# Methionines and arginines: fitting a nanobody to a FixH surface

Methionine and arginine ask different things of a binder. One is flexible and greasy, and suits a close nonpolar covering. The other ends in a positive charge that needs water or a polar partner. The site considered here, on a FixH family protein from Actinomycetota, offers both, mostly on loops, so a binder must cover the one while accommodating the other.

Target sequence: MVVSEPDPAYDVELQDIPSTRVIAYRLAVTRNGEPVTGAQVCLSADMTGMSAMGVTDDAVEVDTGIYEVAVRFAMAGPWDGTVLVSEGGAEPIAVPLSFDVSR

Starting nanobody (VHH): QVQLQESGGGLVQAGGSLRLSCAASGTTYSIYVMGWYRQAPGKERELVAGIFSDGSAHYADSVKGRFTISRDNAKNTVYLQMNSLKPEDTAVYYCAVVVEDPVTGDPVGDYWGQGTQVTVSS

Predicted starting complex, target first:
């Protein structure tokens, strides 16, 4: 995963409840409140305090500004993620995303 | 439904060792990952160690070098060898397993034991 510069104009919202039972997750990506379409989007995440349990996937846009990843969270607990967003081949920006994975 | 049988907890002096065991039974699902969580009084539950079916093991930073997780797939049993124990390791330790459909590989869910107390005195 390439380390990228943050950009506060971008926001990412995880639209599904993360759990060990679900593998498809929707990410709503906006810039200044407007949906970001046609971007390259990647999620990478690890359990907090446990770097070797990580997941990563390149998203597919499934609706305007809504990107779906297929990842398996191996165990329940807190996770720290980063969503990389690249528009028009530009250098990716990084959006941090923290969440709890339920049973 | 998966049944988990934990054992091996107890009271030990700092610097000592304990070995936890957890046997899983009652499932036709494949056991994808087995592991141990712990919860000290007033604190959130935290993952201590996990081990995948291929034997790859992963540890919380706070226990690396002191704890070793291992797995016997034939017995569906996970072990946690805890060496060089410290008072801050005092917690209830919970066995957990995550299972998947053996045909499709789809995640099914996770299951937890009732917990075993580990107390490390100074």
């Amino acid at each position: 995963m390439v380390v990228s510069e943050p950009d506060p104009a971008y926001d990412v919202e995880l639209q599904d409840i993360p759990s060990t039972r679900v593998i498809a997750y929707r990410l709503a990506v906006t810039r200044n409140g407007e949906p970001v379409t046609g971007a390259q989007v990647c999620l990478s995440a690890d359990m907090t305090g446990m770097s070797a349990m990580g997941v990563t996937d390149d998203a597919v846009e499934v609706d305007t500004g809504i990107y779906e990843v297929a990842v398996r969270f191996a165990m329940a607990g807190p996770w720290d993620g980063t969503v990389l967003v690249s528009e028009g081949g530009a250098e990716p920006i990084a959006v941090p995303l923290s969440f709890d994975v339920s049973r | 439904q998966v049944q988990l049988q934990e054992s091996g907890g107890g009271l030990v002096q700092a610097g000592g060792s304990l070995r936890l065991s957890c046997a899983a039974s009652g499932t036709t699902y494949s056991i994808y990952v087995m592991g141990w969580y712990r919860q000290a009084p007033g604190k959130e539950r935290e993952l201590v160690a996990g081990i995948f079916s291929d034997g790859s093991a992963h540890y919380a930073d706070s226990v690396k070098g002191r704890f070793t997780i291992s797995r016997d797939n034939a017995k569906n049993t996970v072990y946690l060898q805890m060496n060089s124990l410290k008072p801050e390791d005092t917690a209830v330790y919970y066995c957990a397993v995550v299972v998947e459909d053996p045909v499709t590989g789809d995640p099914v869910g996770d299951y937890w034991g009732q917990g075993t107390q580990v107390t490390v005195s100074s």

Residues are numbered sequentially along each chain, without an antibody numbering scheme. All structures and changes in binding described here were computed, and none was measured.

In the starting model, the nanobody's framework, CDR1 and CDR2 lay across the target's Met47, Met50, Met53, Ala74 and Met75, while CDR3 reached its Arg21, Arg72 and Arg103. Each variant was built on the current lead, initially this starting design, and compared with it.

## CDR3 and the arginines

The first variant was Tyr59Arg/Pro107Phe. The binder's Tyr59, in CDR2, had only grazed the target's Gly49 and Met50, while Pro107, in CDR3, rested against its Arg21 and Ile23. The modelled interaction got weaker, and the pair was dropped. No reliable pose emerged, and either mutation could have been responsible.

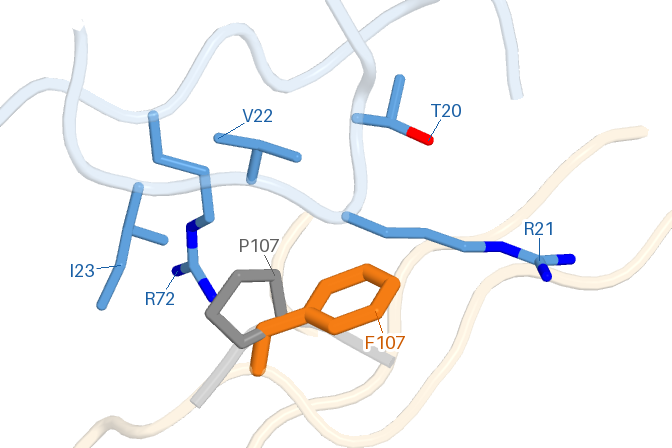
Pro107Phe near Arg21, Ile23 and Arg72, with the old side chain in gray, the new one in orange and target residues in blue. Throughout, dashed lines are the polar contacts of just the one model drawn; the text counts only contacts that most of the models share.

Glu100Gln removed the charge from a CDR3 residue that lay against the target's Arg72 and formed a salt bridge with it. Predicted binding stayed about level, and the lead kept its glutamate. The variant's pose was uncertain, but the result suggests that a similarly shaped polar group could stand in for the acid.

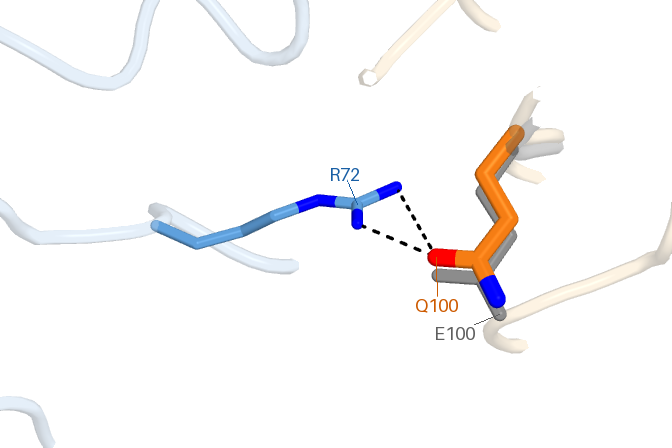
Glu100Gln beside the target's Arg72.

Further along CDR3, Asp110 packed against the target's Arg103 and paired with its charge. Asp110Ser was predicted to be damaging. The model could not place this variant with confidence, though serine may simply be too short to replace what aspartate did.

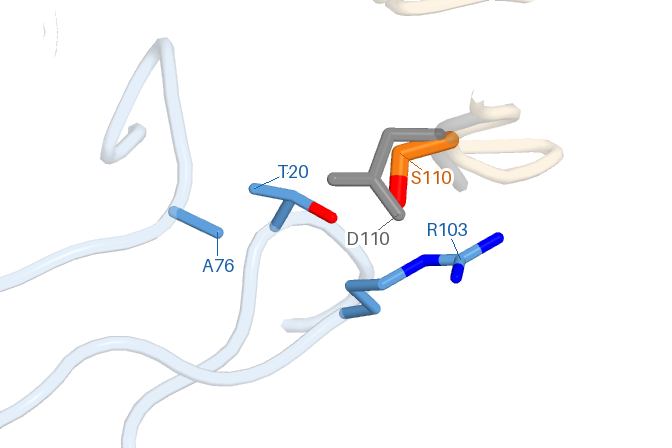
Asp110Ser laid onto the earlier design's pose, with the target's Thr20, Ala76 and Arg103.

Asp110Met offered the same Arg103 contact a longer, nonpolar side chain. By the model, it was less likely to bind, so aspartate stayed. The pose was again unresolved. One reading is that length is of little use here without a polar tip.

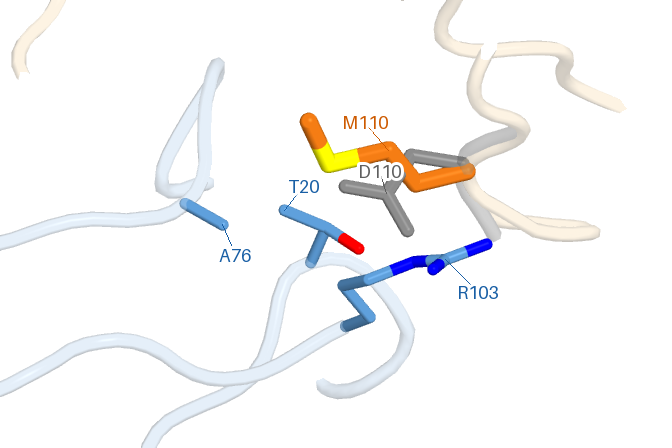
Asp110Met superimposed on the earlier design's pose, near the target's Thr20, Ala76 and Arg103.

Glu100Asp shortened the binder's salt-bridge partner for Arg72 by one carbon. The modelled interaction got stronger, and this variant became the current lead. Asp100 kept the bridge without packing on the arginine, and the binder's Pro107 now lay against Arg72, although Asp110 lost its bridge to Arg103. The shorter acid may have held the charge pair with less flexibility while letting the loop settle closer.

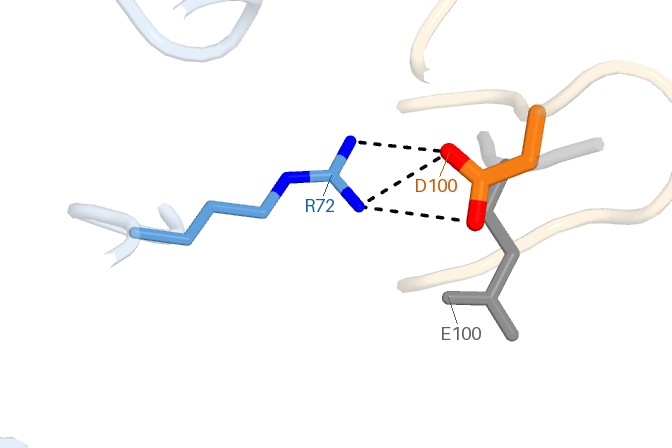
Glu100Asp next to the target's Arg72.

Tyr59Phe/Asp100Ser removed a hydroxyl from a binder residue brushing the target's Met50 and Ser51, along with the acid paired with Arg72. The combination was predicted to be damaging and was set aside. It gave no dependable pose. Loss of the salt bridge is a plausible cause, but the two effects cannot be separated.

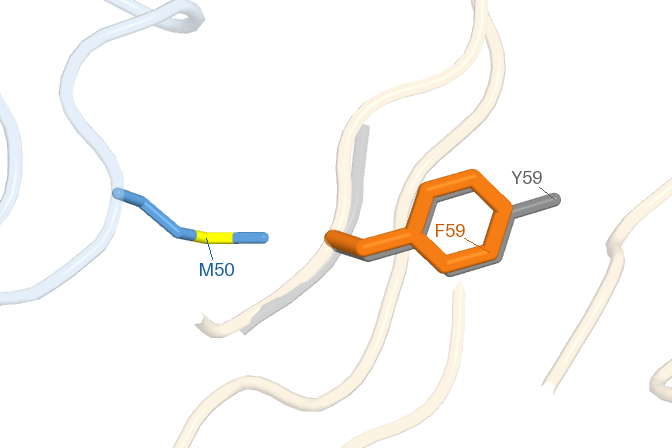
Tyr59Phe beside the target's Met50.

In the current lead, Pro107 touched the target's Arg21, Ile23 and Arg72. Pro107Arg made the modelled interaction much weaker. With no trustworthy structure, the reason is an inference: proline's compact ring and backbone constraint were gone, and a positive charge between two arginines probably added to the cost.

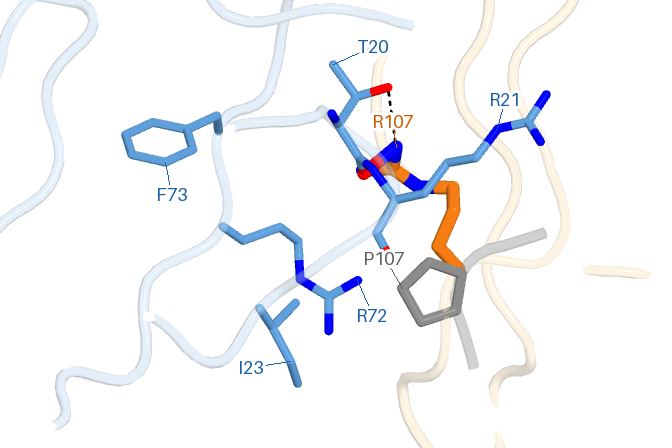
Pro107Arg among the target's Arg21, Ile23 and Arg72.

## The methionine patch and the rim around Arg72

Gly50Leu added a side chain in CDR2 where the binder had made only glancing contact with the target's Met75. The model judged it less likely to bind, and glycine was retained. Yet the leucine packed against the target's Met50 and Met53, and Asp110 regained its bridge to Arg103. These contacts do not explain the loss, though crowding is a possibility.

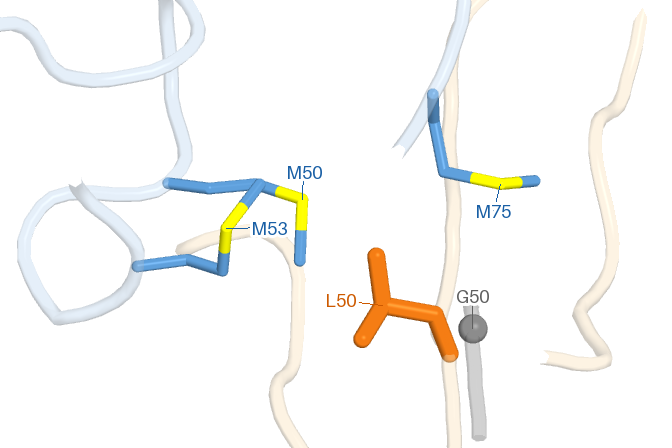
Gly50Leu with the target's Met50, Met53 and Met75.

Asp100Tyr exchanged the acid facing the target's Arg72 for an aromatic ring. It was predicted to be severely damaging, and no convincing pose was found. Tyrosine can stack on arginine, but this position seems to suit a less bulky polar group.

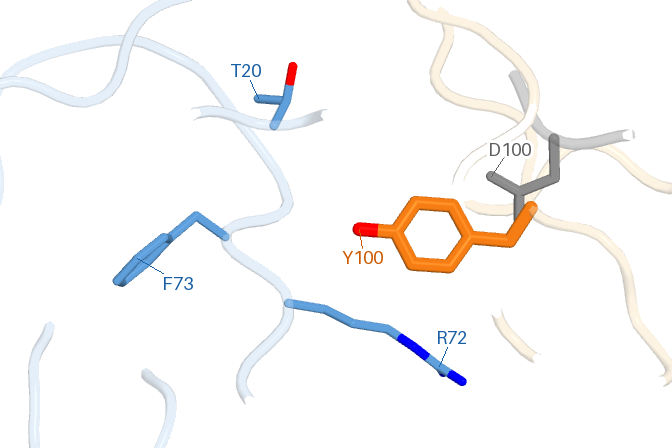
Asp100Tyr near the target's Thr20, Arg72 and Phe73.

In CDR1, Tyr32 lay against the target's Arg72 and Ala74. Tyr32Trp was predicted to be tolerated, with no clear gain, so the lead was unchanged. Tryptophan touched the same two residues, while a backbone hydrogen bond between the binder's Asp61 and the target's Gly49 disappeared. Either aromatic face appears able to cover this spot.

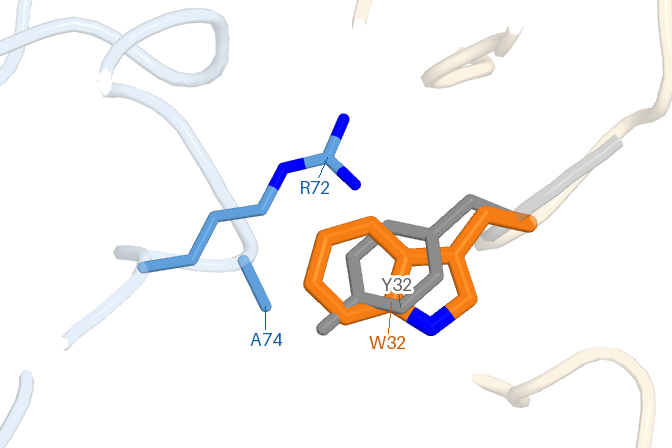
Tyr32Trp against the target's Arg72 and Ala74.

Met34Trp/Tyr59Thr altered two peripheral binder positions. Met34, in CDR1, had no consistent target contact, and Tyr59 just reached Met50 and Ser51. This variant was more likely to bind, by the model, and both mutations entered the current lead. Trp34 only skimmed the target's Met75 and Thr59 its Met50, while the binder's His58 lost a hydrogen bond to the backbone of Ala52. The contacts leave the gain unexplained, and neither mutation can be credited alone.

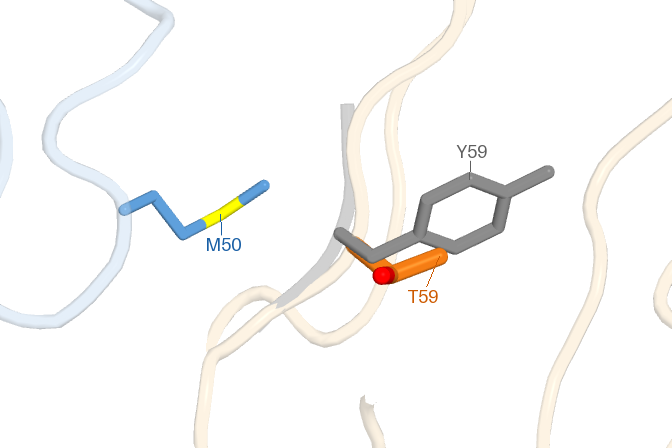
Tyr59Thr alongside the target's Met50.

Tyr32Leu/Gly109Thr replaced the ring lying on the target's Arg72 and Ala74, together with a CDR3 glycine at the fringe of Arg21. The modelled interaction weakened sharply, and the pair was discarded without a well-defined pose. Losing the aromatic face could have mattered, as could putting a branched residue into the loop.

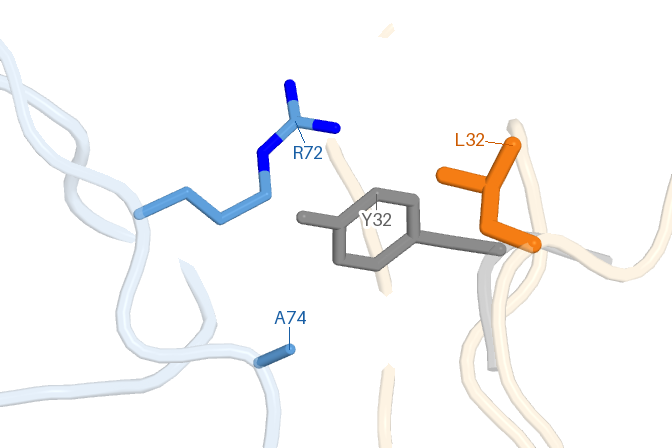
Tyr32Leu near the target's Arg72 and Ala74.

## Along the CDR3 loop

The binder's Val99 made only marginal contact with the target's Arg72. Val99Trp left the design far less likely to bind, by the model. Tryptophan made the same faint contact, so the interface offers no explanation. Its bulk may have disturbed the loop itself.

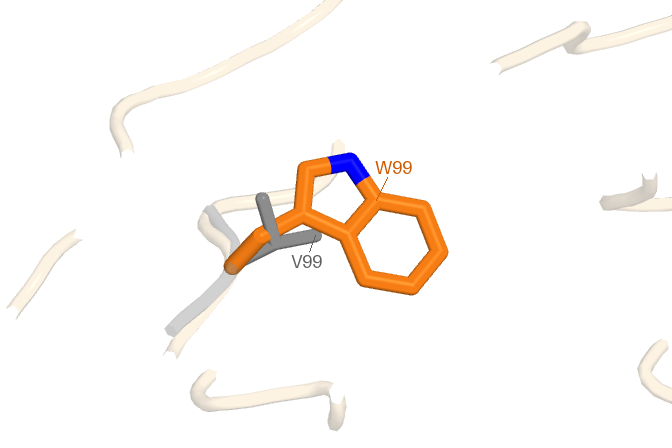
Val99Trp, with no target residue close enough to be drawn.

Pro107Leu kept a nonpolar side chain at the position touching the target's Arg21, Ile23 and Arg72. The prediction was for heavy damage, and the binder could not be placed reliably. Hydrophobicity alone was apparently insufficient, which points to proline's shape or its hold on the backbone.

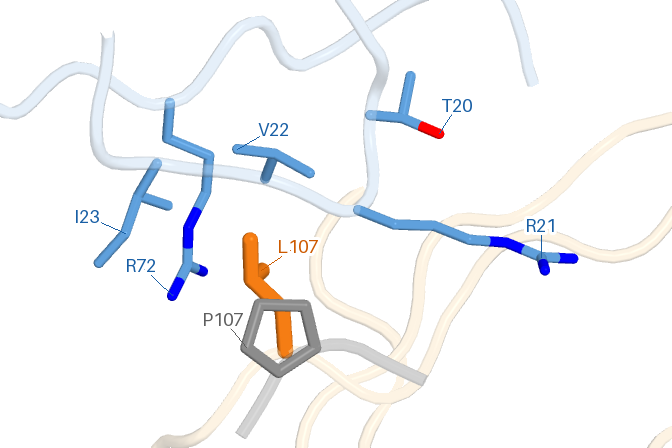
Pro107Leu among the target's Arg21, Ile23 and Arg72.

By this stage, the binder's Asp110 formed a salt bridge with the target's Arg21 and still leaned on Arg103. With Asp110Gly, the modelled interaction became much weaker. The pose was indeterminate, but glycine leaves no side chain for polar contacts and may also have loosened the loop.

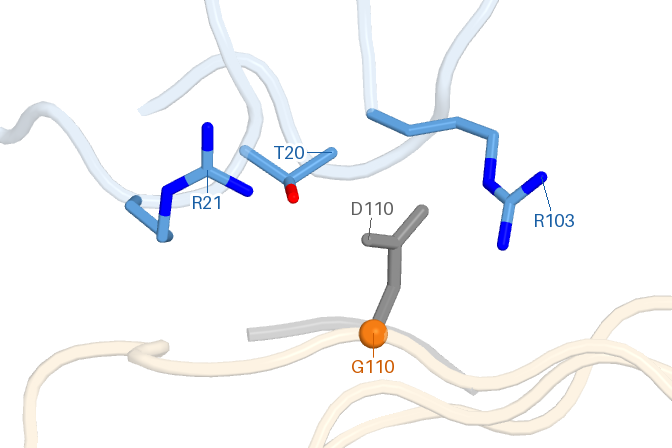
Asp110Gly overlaid on the earlier design's pose, with the target's Thr20, Arg21 and Arg103.

Gly109Ala added a methyl group where CDR3 passed lightly by the target's Arg21. The model saw essentially no change in binding, and the mutation was not adopted. Alanine touched Arg21 just as lightly, and elsewhere the binder's Asp61 packed against Gly49. There appears to be room for a small side chain, with little to gain from it.

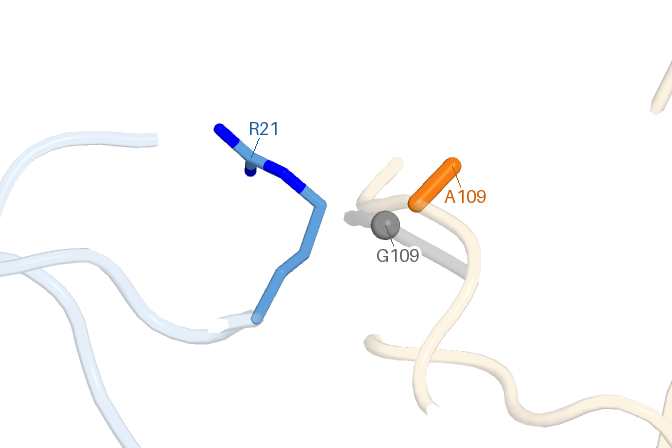
Gly109Ala next to the target's Arg21.

Asp100Arg reversed the charge of the binder residue paired with Arg72. This variant was far less likely to bind, according to the model, and yielded no credible pose. Repulsion between the arginines is the natural inference, perhaps compounded by the extra bulk.

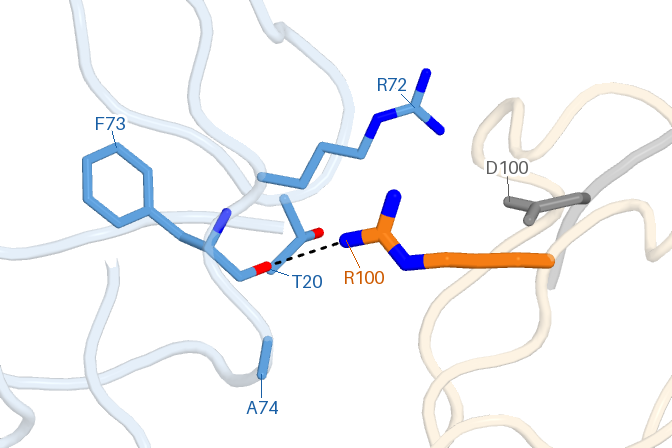
Asp100Arg near the target's Arg72, Phe73 and Ala74.

Pro107Thr put a small polar residue in place of the ring contacting the target's Arg21, Ile23 and Arg72. It was predicted to be strongly damaging, so proline remained. Threonine lost Ile23 but packed on both arginines and even formed a hydrogen bond with Arg72. That this did not compensate supports the idea that proline shapes the loop.

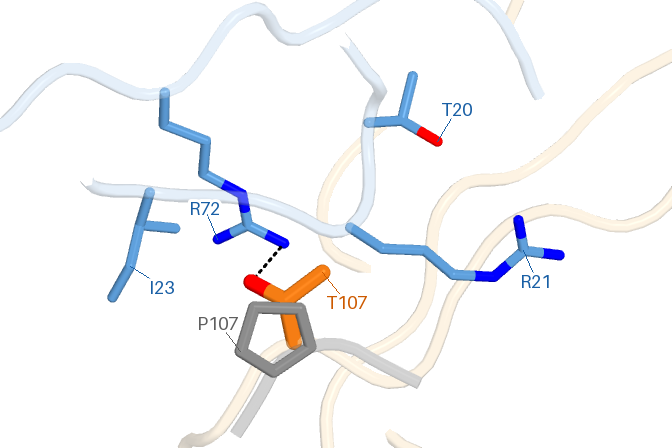
Pro107Thr with the target's Arg21, Ile23 and Arg72.

Asp110Gln substituted a longer, neutral amide for the acid that bridged to the target's Arg21 and lay against Arg103. The change was predicted to be advantageous and was carried forward. Gln110 hydrogen-bonded through its backbone to the target's Thr20 and Arg103, and through its side chain to the backbone of Ala76, while packing on Ala76 and Arg103. The binder's Val98 gained contact with Met75, though Pro107 left Ile23 and Trp112 left Arg103.

Glutamine's combination of reach and polarity probably mattered more than a negative charge. That would also fit serine and glycine, which lack the reach, and methionine, which lacks the amide.

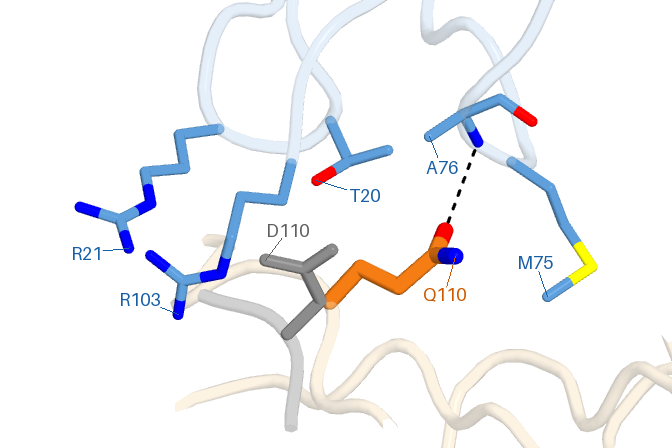
Asp110Gln among the target's Thr20, Arg21, Met75, Ala76 and Arg103.

## The assembled interface

The best design overall carried Met34Trp/Tyr59Thr/Glu100Asp/Asp110Gln. Its modelled interaction was far stronger than that of the starting nanobody, and its interface was predicted with confidence.

Final sequence: QVQLQESGGGLVQAGGSLRLSCAASGTTYSIYVWGWYRQAPGKERELVAGIFSDGSAHTADSVKGRFTISRDNAKNTVYLQMNSLKPEDTAVYYCAVVVDDPVTGDPVGQYWGQGTQVTVSS

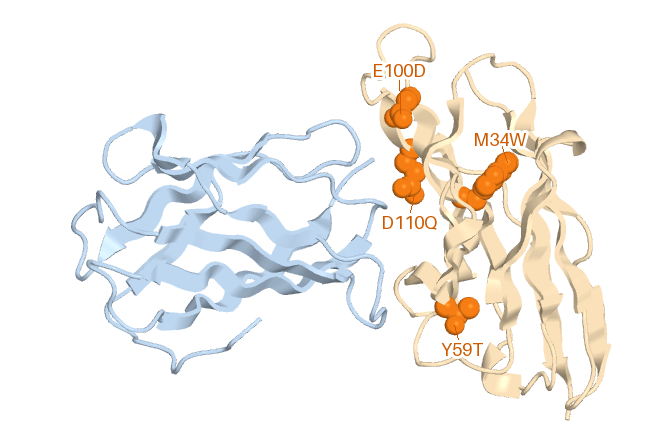
The final complex, with the target in pale blue, the binder in pale orange and the side chains that differ from the start as orange spheres.

## What this target wants from a binder

The predictions favor nonpolar and aromatic cover over the methionine patch. The binder's Val33, Tyr37, Leu47 and Val98 surrounded the target's Met75, and its Phe52 and His58 covered Met53. Tyr37 and Asp61 added hydrogen bonds to the target backbone at Ala76 and Gly49. None of these positions was varied, so their importance is inferred from structure alone.

Around the target's Arg72, the model favors a short acid at binder position 100 and proline at 107, and accepts either tyrosine or tryptophan at 32. At 110 it prefers glutamine, a polar side chain long enough to reach the backbone of the target's Ala76. Trp34 and Thr59 are supported only as a pair.

The same predictions argue against arginine or tyrosine at 100, replacing Pro107, very small or nonpolar residues at 110, and added bulk at binder positions 50 and 99. Extra contacts were no guarantee of stronger predicted binding. On this surface, the model favored well-placed polar groups and a CDR3 that could apparently hold its shape.